Engineer: Which surface of the target does this binder cover? The target is DNA-directed RNA polymerase subunit beta from Nocardia, possibly just one domain of it, and the design is a 63-residue minibinder.

Target sequence: MPVLDTPVSRCRFYRSVCDLPAVVRPETDRITVRAGHIGAVTMPAVLGGQVRLHLRRHNLGGPIISHPRSKRWTYLVQPDFPQDVPTFSEMFRLNVTITSPGADIALPTPSATGVAFRLWVDQPTNPFRPSGSAVIESIRACLASGSAGSE

Starting binder: MTKEERNLKKVRKTLKKLQKVEDPDNEEALKYMKKLRELSKKSSYLLMVILKYPFKGIWFLNN

Here is the predicted structure of the unmutated complex.
Amino acid sequence: MPVLDTPVSRCRFYRSVCDLPAVVRPETDRITVRAGHIGAVTMPAVLGGQVRLHLRRHNLGGPIISHPRSKRWTYLVQPDFPQDVPTFSEMFRLNVTITSPGADIALPTPSATGVAFRLWVDQPTNPFRPSGSAVIESIRACLASGSAGSE
Amino acid sequence: MTKEERNLKKVRKTLKKLQKVEDPDNEEALKYMKKLRELSKKSSYLLMVILKYPFKGIWFLNN
Repeated sequence: MPVLDTPVSRCRFYRSVCDLPAVVRPETDRITVRAGHIGAVTMPAVLGGQVRLHLRRHNLGGPIISHPRSKRWTYLVQPDFPQDVPTFSEMFRLNVTITSPGADIALPTPSATGVAFRLWVDQPTNPFRPSGSAVIESIRACLASGSAGSE
Repeated sequence: MTKEERNLKKVRKTLKKLQKVEDPDNEEALKYMKKLRELSKKSSYLLMVILKYPFKGIWFLNN
């Protein structure tokens, strides 16, 4: 779709089409959304690729951001995580982080000429986001099927 | 000083360094997270110290 793609117009698309209450930071043209109604699960990119295929097989594909510098992917989710020690310890050991309420989640912006700080792996086209619990279960499933267990 | 006490000192030092990093996606933050993950494998006590550390931002167990 040929659209004039500026930080402001991209942010409007996020707000009106994707149900992402994003704002533009005028000094940097960064686009951010505040975690709370929106959650984020960030994981190593290799695992992220496996989770992507797993979620798509279950018709749960949603928005995914790549961070090329750190080689990590961020899944935007409905934040339905129970805050319990076993779940958070498991994710921590797997190098998976969950965004705290009140934190800013950075979204791709079109002004990044020659430098790709954030890119969509799967760009949102509607308000749908998988549940955070579904993403965690997908992580578990991917590691169980592909893991050579430590003996 | 015991092995556990030495490891706890390393955990606390690394947590303080990580807390000062402004951008959680930079290489320095990733380095500290990796070190914490390695230390946490040495005992469940060290893991709990890490998980209960009062971070701001995207790393928290208790809010």

Analyst: It covers a helix with exposed hydrophobic side chains, along with nearby loops and strands bearing polar and charged groups. The structures and binding effects all come from a model, with nothing measured experimentally. Each candidate is compared with the baseline, the best design so far.

Engineer: What does L47W do in the binder's third helix?

Analyst: It is predicted to impair binding severely. L47 rests against target F92, and with tryptophan the binder has no reliable placement. The large ring may not fit there.

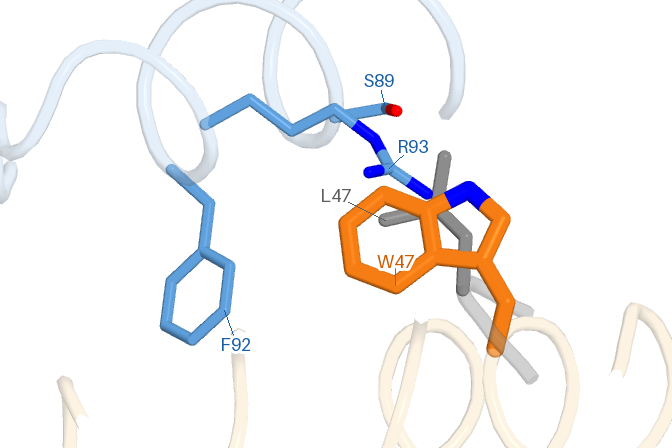
Binder mutation L47W, with the old side chain gray, the new one orange, and target S89, F92 and R93 blue. Here and below, any dashes link polar atoms that lie close in one sampled model; the description keeps to bonds found in a majority of the models.

Engineer: And the loop pair D25N/N26S?

Analyst: That candidate outperforms the start in silico and becomes the baseline. D25 only grazes target H67 and S70, whereas N25 packs against H67 and has a backbone hydrogen bond to S70. Position 26 goes from no lasting contact to brushing S70. Binder E27 also gains packing with target R69 and S70, and binder L30 with target R72. The loop seems to sit better, though neither mutation can be credited alone.

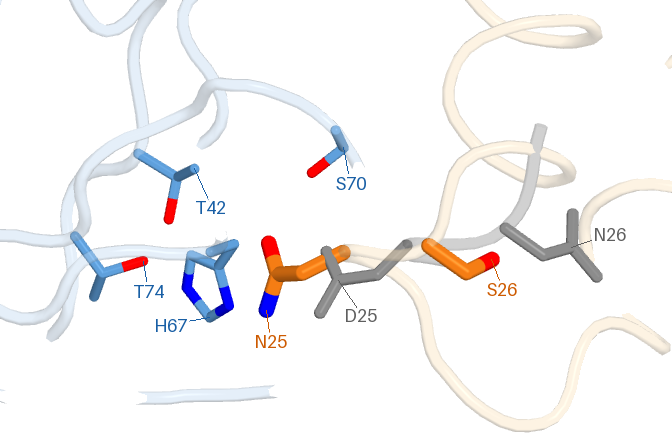
D25N/N26S with target T42, H67, S70 and T74.

Engineer: How about L30Q, in the second helix?

Analyst: It is expected to help, and it is carried forward. Leucine lies against target S70 and R72. Glutamine keeps the R72 packing and hydrogen-bonds to target R72 and N95, suggesting that an amide suits this polar patch.

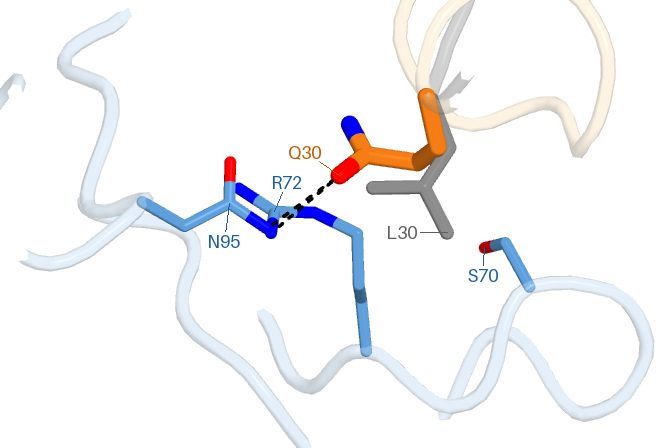
L30Q beside target S70, R72 and N95.

Engineer: What happens with F55I, in the binder's tail loop?

Analyst: Binding is predicted to improve, so I55 joins the baseline. Both side chains only skim target S100, and the contacts don't explain the gain.

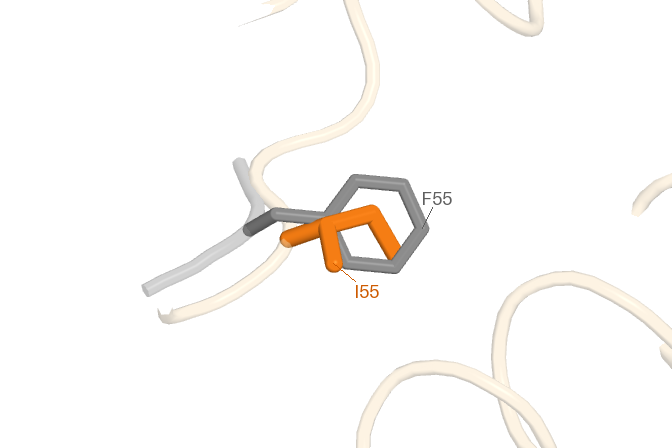
F55I, with no target residue near enough to draw.

Engineer: Further along the tail, what about F60D/L61V?

Analyst: The pair underperforms badly in silico. F60 packs against target F92, while aspartate merely brushes target S100. Position 61 shifts from target V85 to F88. Binder W59 picks up F92, but backbone hydrogen bonds from binder I58 and W59 to target S100 and I98 disappear, as does binder R37's packing with target R93. Trading a ring for a charge may unsettle the tail, though valine could contribute.

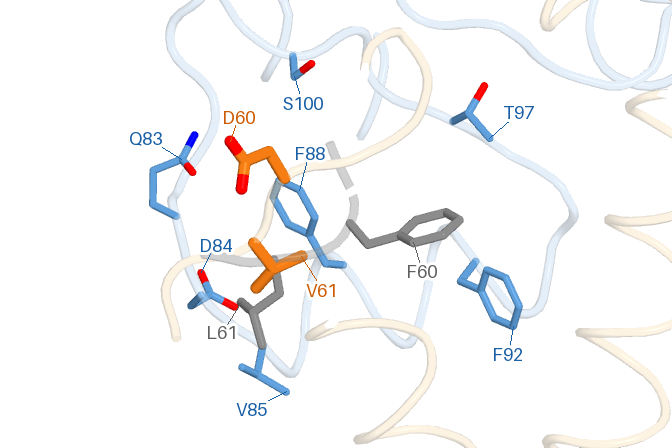
F60D/L61V with target residues including V85, F88, F92 and S100.

Engineer: And R37E, in the second helix?

Analyst: That is expected to hurt greatly. R37 lies along target F92, R93 and N95 and hydrogen-bonds to N95. With glutamate, no dependable bound arrangement emerges. Its shorter, negative side chain probably cannot reproduce arginine's reach and hydrogen-bond donation.

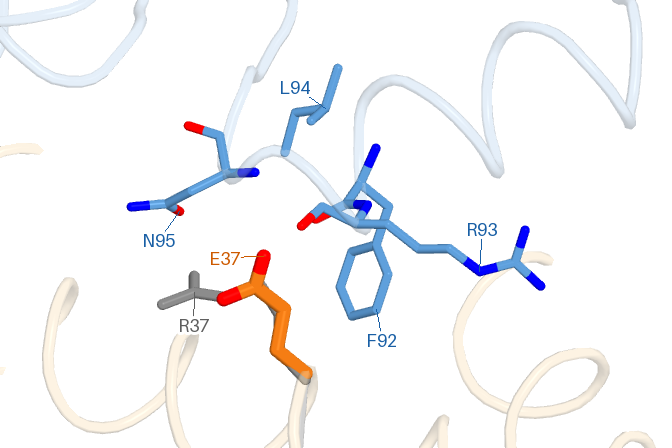
R37E laid onto the baseline's pose, with target F92, R93, L94 and N95.

Engineer: How does L47M/F60N fare?

Analyst: It underperforms the baseline in silico. Methionine extends position 47's packing from target F92 to S89 and R93 as well, and binder L51 gains target F88. However, N60 gives up F92 for a faint touch on target S100, and binder W59 loses its backbone bond to target I98 and its packing with P101. The tail's losses may dominate, but the two mutations aren't separated.

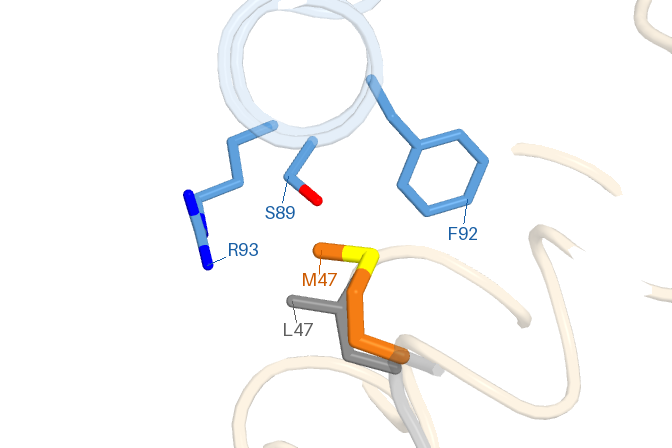
L47M near target S89, F92 and R93.

Engineer: What about L51Y/W59M, spanning the third helix and tail?

Analyst: Together they are predicted to impair binding sharply. W59 spreads over target Q83, F88, I98, S100 and P101, with backbone bonds to I98 and S100. Methionine retains only the I98 bond. Position 51 moves from target S89 and F92 to V85 and F88, while binder L47 gains F88 and binder L61 loses V85. Losing tryptophan's broad face is a plausible cause, though tyrosine may share the blame.

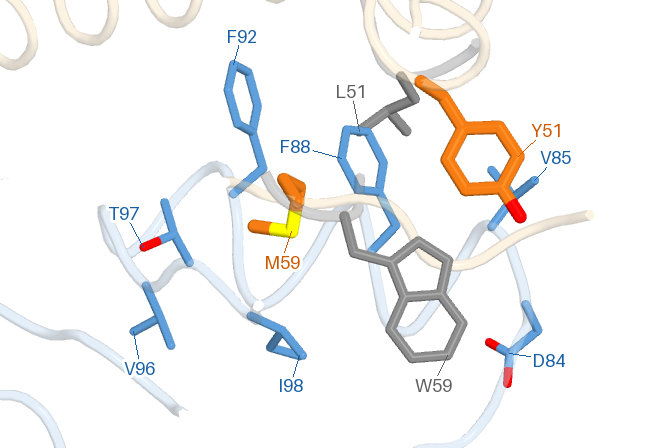
L51Y/W59M with target residues including V85, F88, F92 and I98.

Engineer: What does G57S do in the tail?

Analyst: It is expected to hurt. The glycine backbone hydrogen-bonds to the backbone of target S100. Serine loses that bond and only grazes target T99, S100 and A103, although binder L51 gains target F88. Glycine may permit a close approach that a side chain hinders.

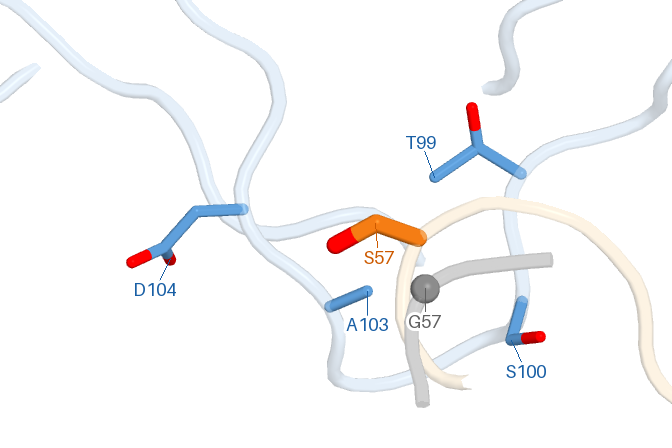
G57S beside target T99, S100, A103 and D104.

Engineer: And W59F/N62K?

Analyst: This candidate underperforms in silico. Tryptophan's packing and backbone bonds dwindle to a light touch on target S100 with phenylalanine. N62's backbone bond to target Q83 likewise becomes a glancing contact with lysine. Binder L51 gains target F88, apparently too little compensation. Either mutation could be responsible.

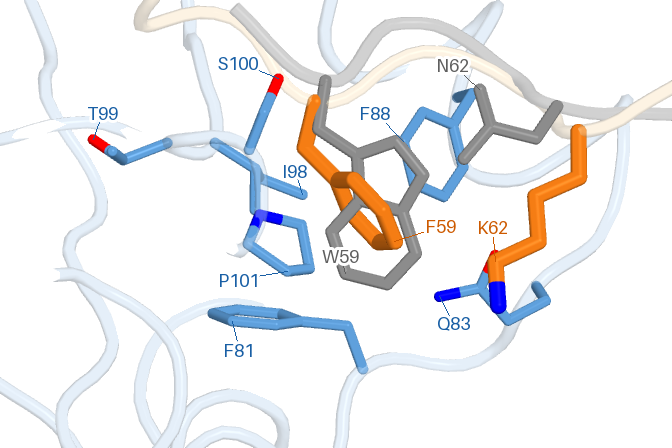
W59F/N62K with target residues including Q83, F88, I98 and S100.

Engineer: How does G57L compare with the baseline?

Analyst: Leucine is predicted to impair binding. It skims target I98, T99 and S100 without glycine's backbone bond, even though binder K56 gains a backbone bond to S100. Both a small polar side chain and a larger hydrophobic one lose out here, which suggests that glycine's size or flexibility matters.

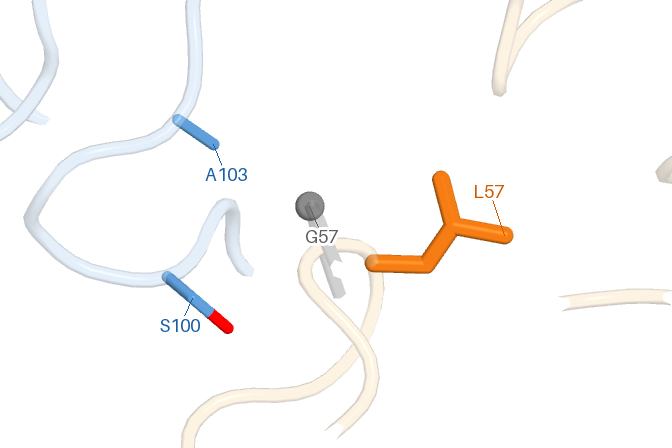
G57L near target S100 and A103.

Engineer: Back in the third helix, what about L47F?

Analyst: It underperforms by a wide margin in silico. Phenylalanine adds target S89 and R93 to leucine's F92 contact, but binder M48 loses target V85 and binder I58 loses its backbone bond to target S100. As with tryptophan, extra bulk may displace the binder.

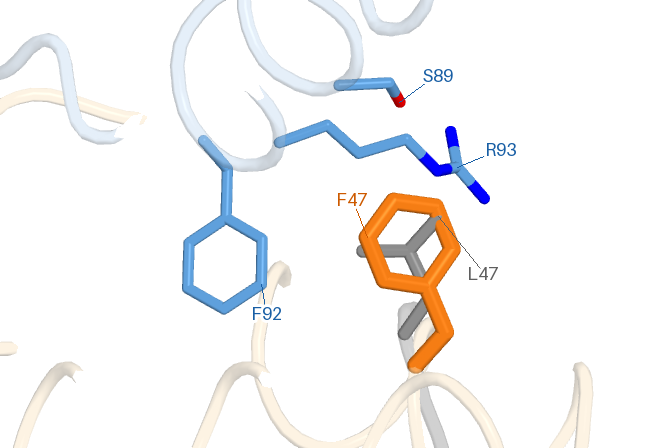
L47F with target S89, F92 and R93.

Engineer: What comes of L61M in the tail?

Analyst: The mutation is expected to hurt. Methionine keeps leucine's contact with target V85 and adds F88, so the contacts offer no clear reason.

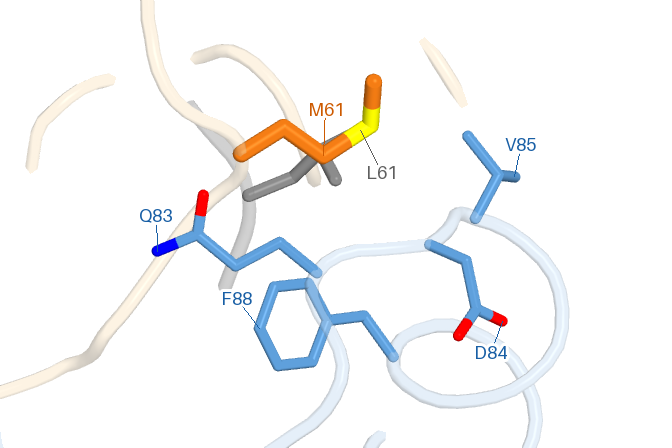
L61M beside target Q83, D84, V85 and F88.

Engineer: And I58Q/N62W?

Analyst: That pair is predicted to impair binding substantially. I58 packs against target T97 and has a backbone bond to S100, whereas glutamine just brushes target A103. W62 trades asparagine's backbone bond to target Q83 for packing with F81, Q83 and P101. Meanwhile, binder W59 loses target F88, and binder L61 loses target V85. The tail seems to shift unfavorably, through either mutation or both.

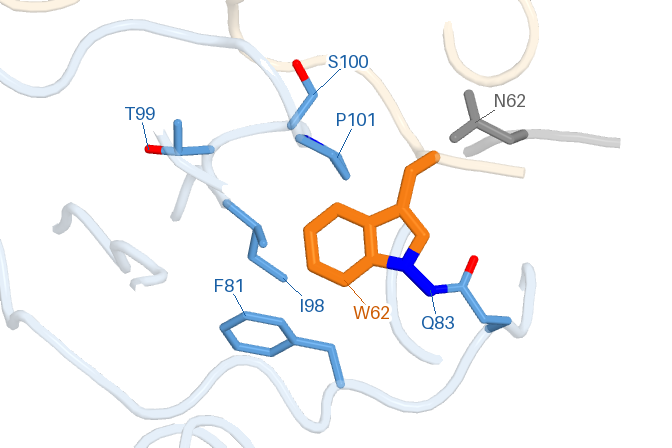
N62W, with the old binder laid onto the new pose, near target residues including F81, Q83 and P101.

Engineer: What does N63Y do at the binder's tip?

Analyst: Predicted binding is essentially unchanged, and the baseline stays. Asparagine has no persistent contact and tyrosine scarcely reaches target Q83, so this position probably contributes little.

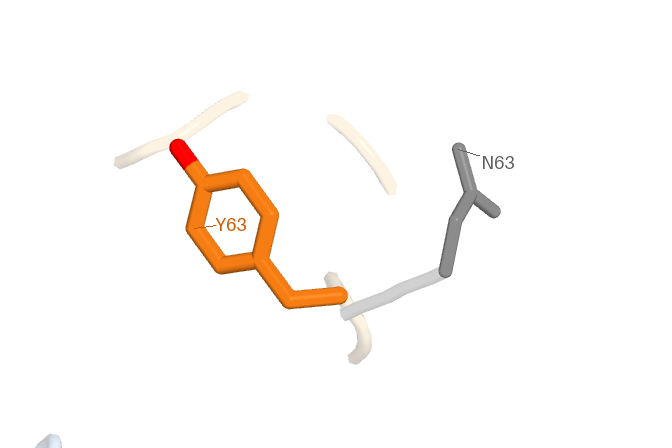
N63Y, with the old binder laid onto the new pose and no target residue close enough to show.

Engineer: How about I50L, in the third helix?

Analyst: It is expected to hurt a great deal. Both isomers pack against target F92, but binder I58 loses its backbone bond to target S100. Different branching may alter the helix's packing and move the tail, though the local contact doesn't explain so large an effect.

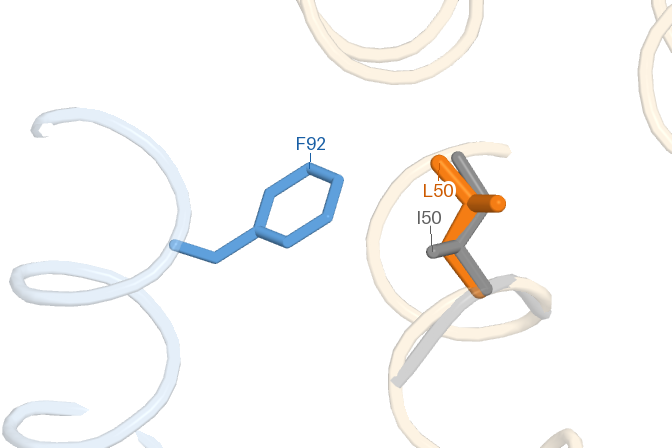
I50L next to target F92.

Engineer: Which design is best overall?

Analyst: The one carrying D25N/N26S/L30Q/F55I, which far outperforms the start in silico.

Its sequence: MTKEERNLKKVRKTLKKLQKVEDPNSEEAQKYMKKLRELSKKSSYLLMVILKYPIKGIWFLNN

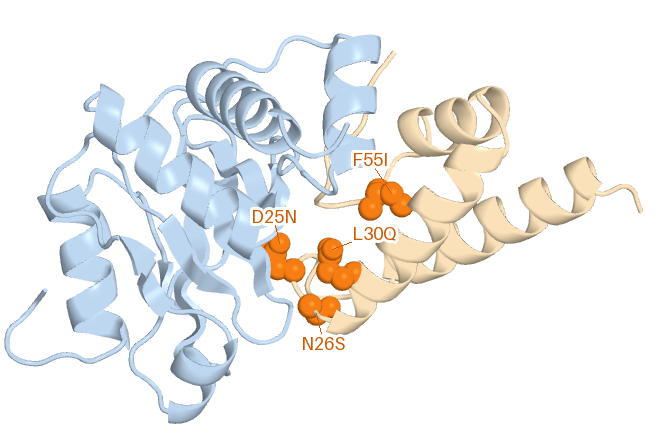
The whole final complex, with the target pale blue, the binder pale orange, and side chains that differ from the start as orange spheres.

Engineer: So what does this target want from a binder?

Analyst: The predictions favor closely fitted packing around target F92, supplied by binder M33, L36, R37, L47, I50, L51 and F60. Shape appears to matter, with leucine preferred at 47 and isoleucine at 50. On the polar side, they favor binder R37 bonding to target N95, binder Q30 bonding to target R72 and N95, and the binder's N25/S26 pair near target S70.

In the binder's tail, they favor isoleucine at 55, glycine at 57 and leucine at 61. Binder I58 and W59 provide packing and backbone bonds along target T97 to P101, although the evidence for keeping them and F60 comes from paired mutations. The changes to avoid are aromatic bulk at 47, an acid at 37, a side chain at 57, and added contacts that come at the cost of the tail's backbone hydrogen bonds.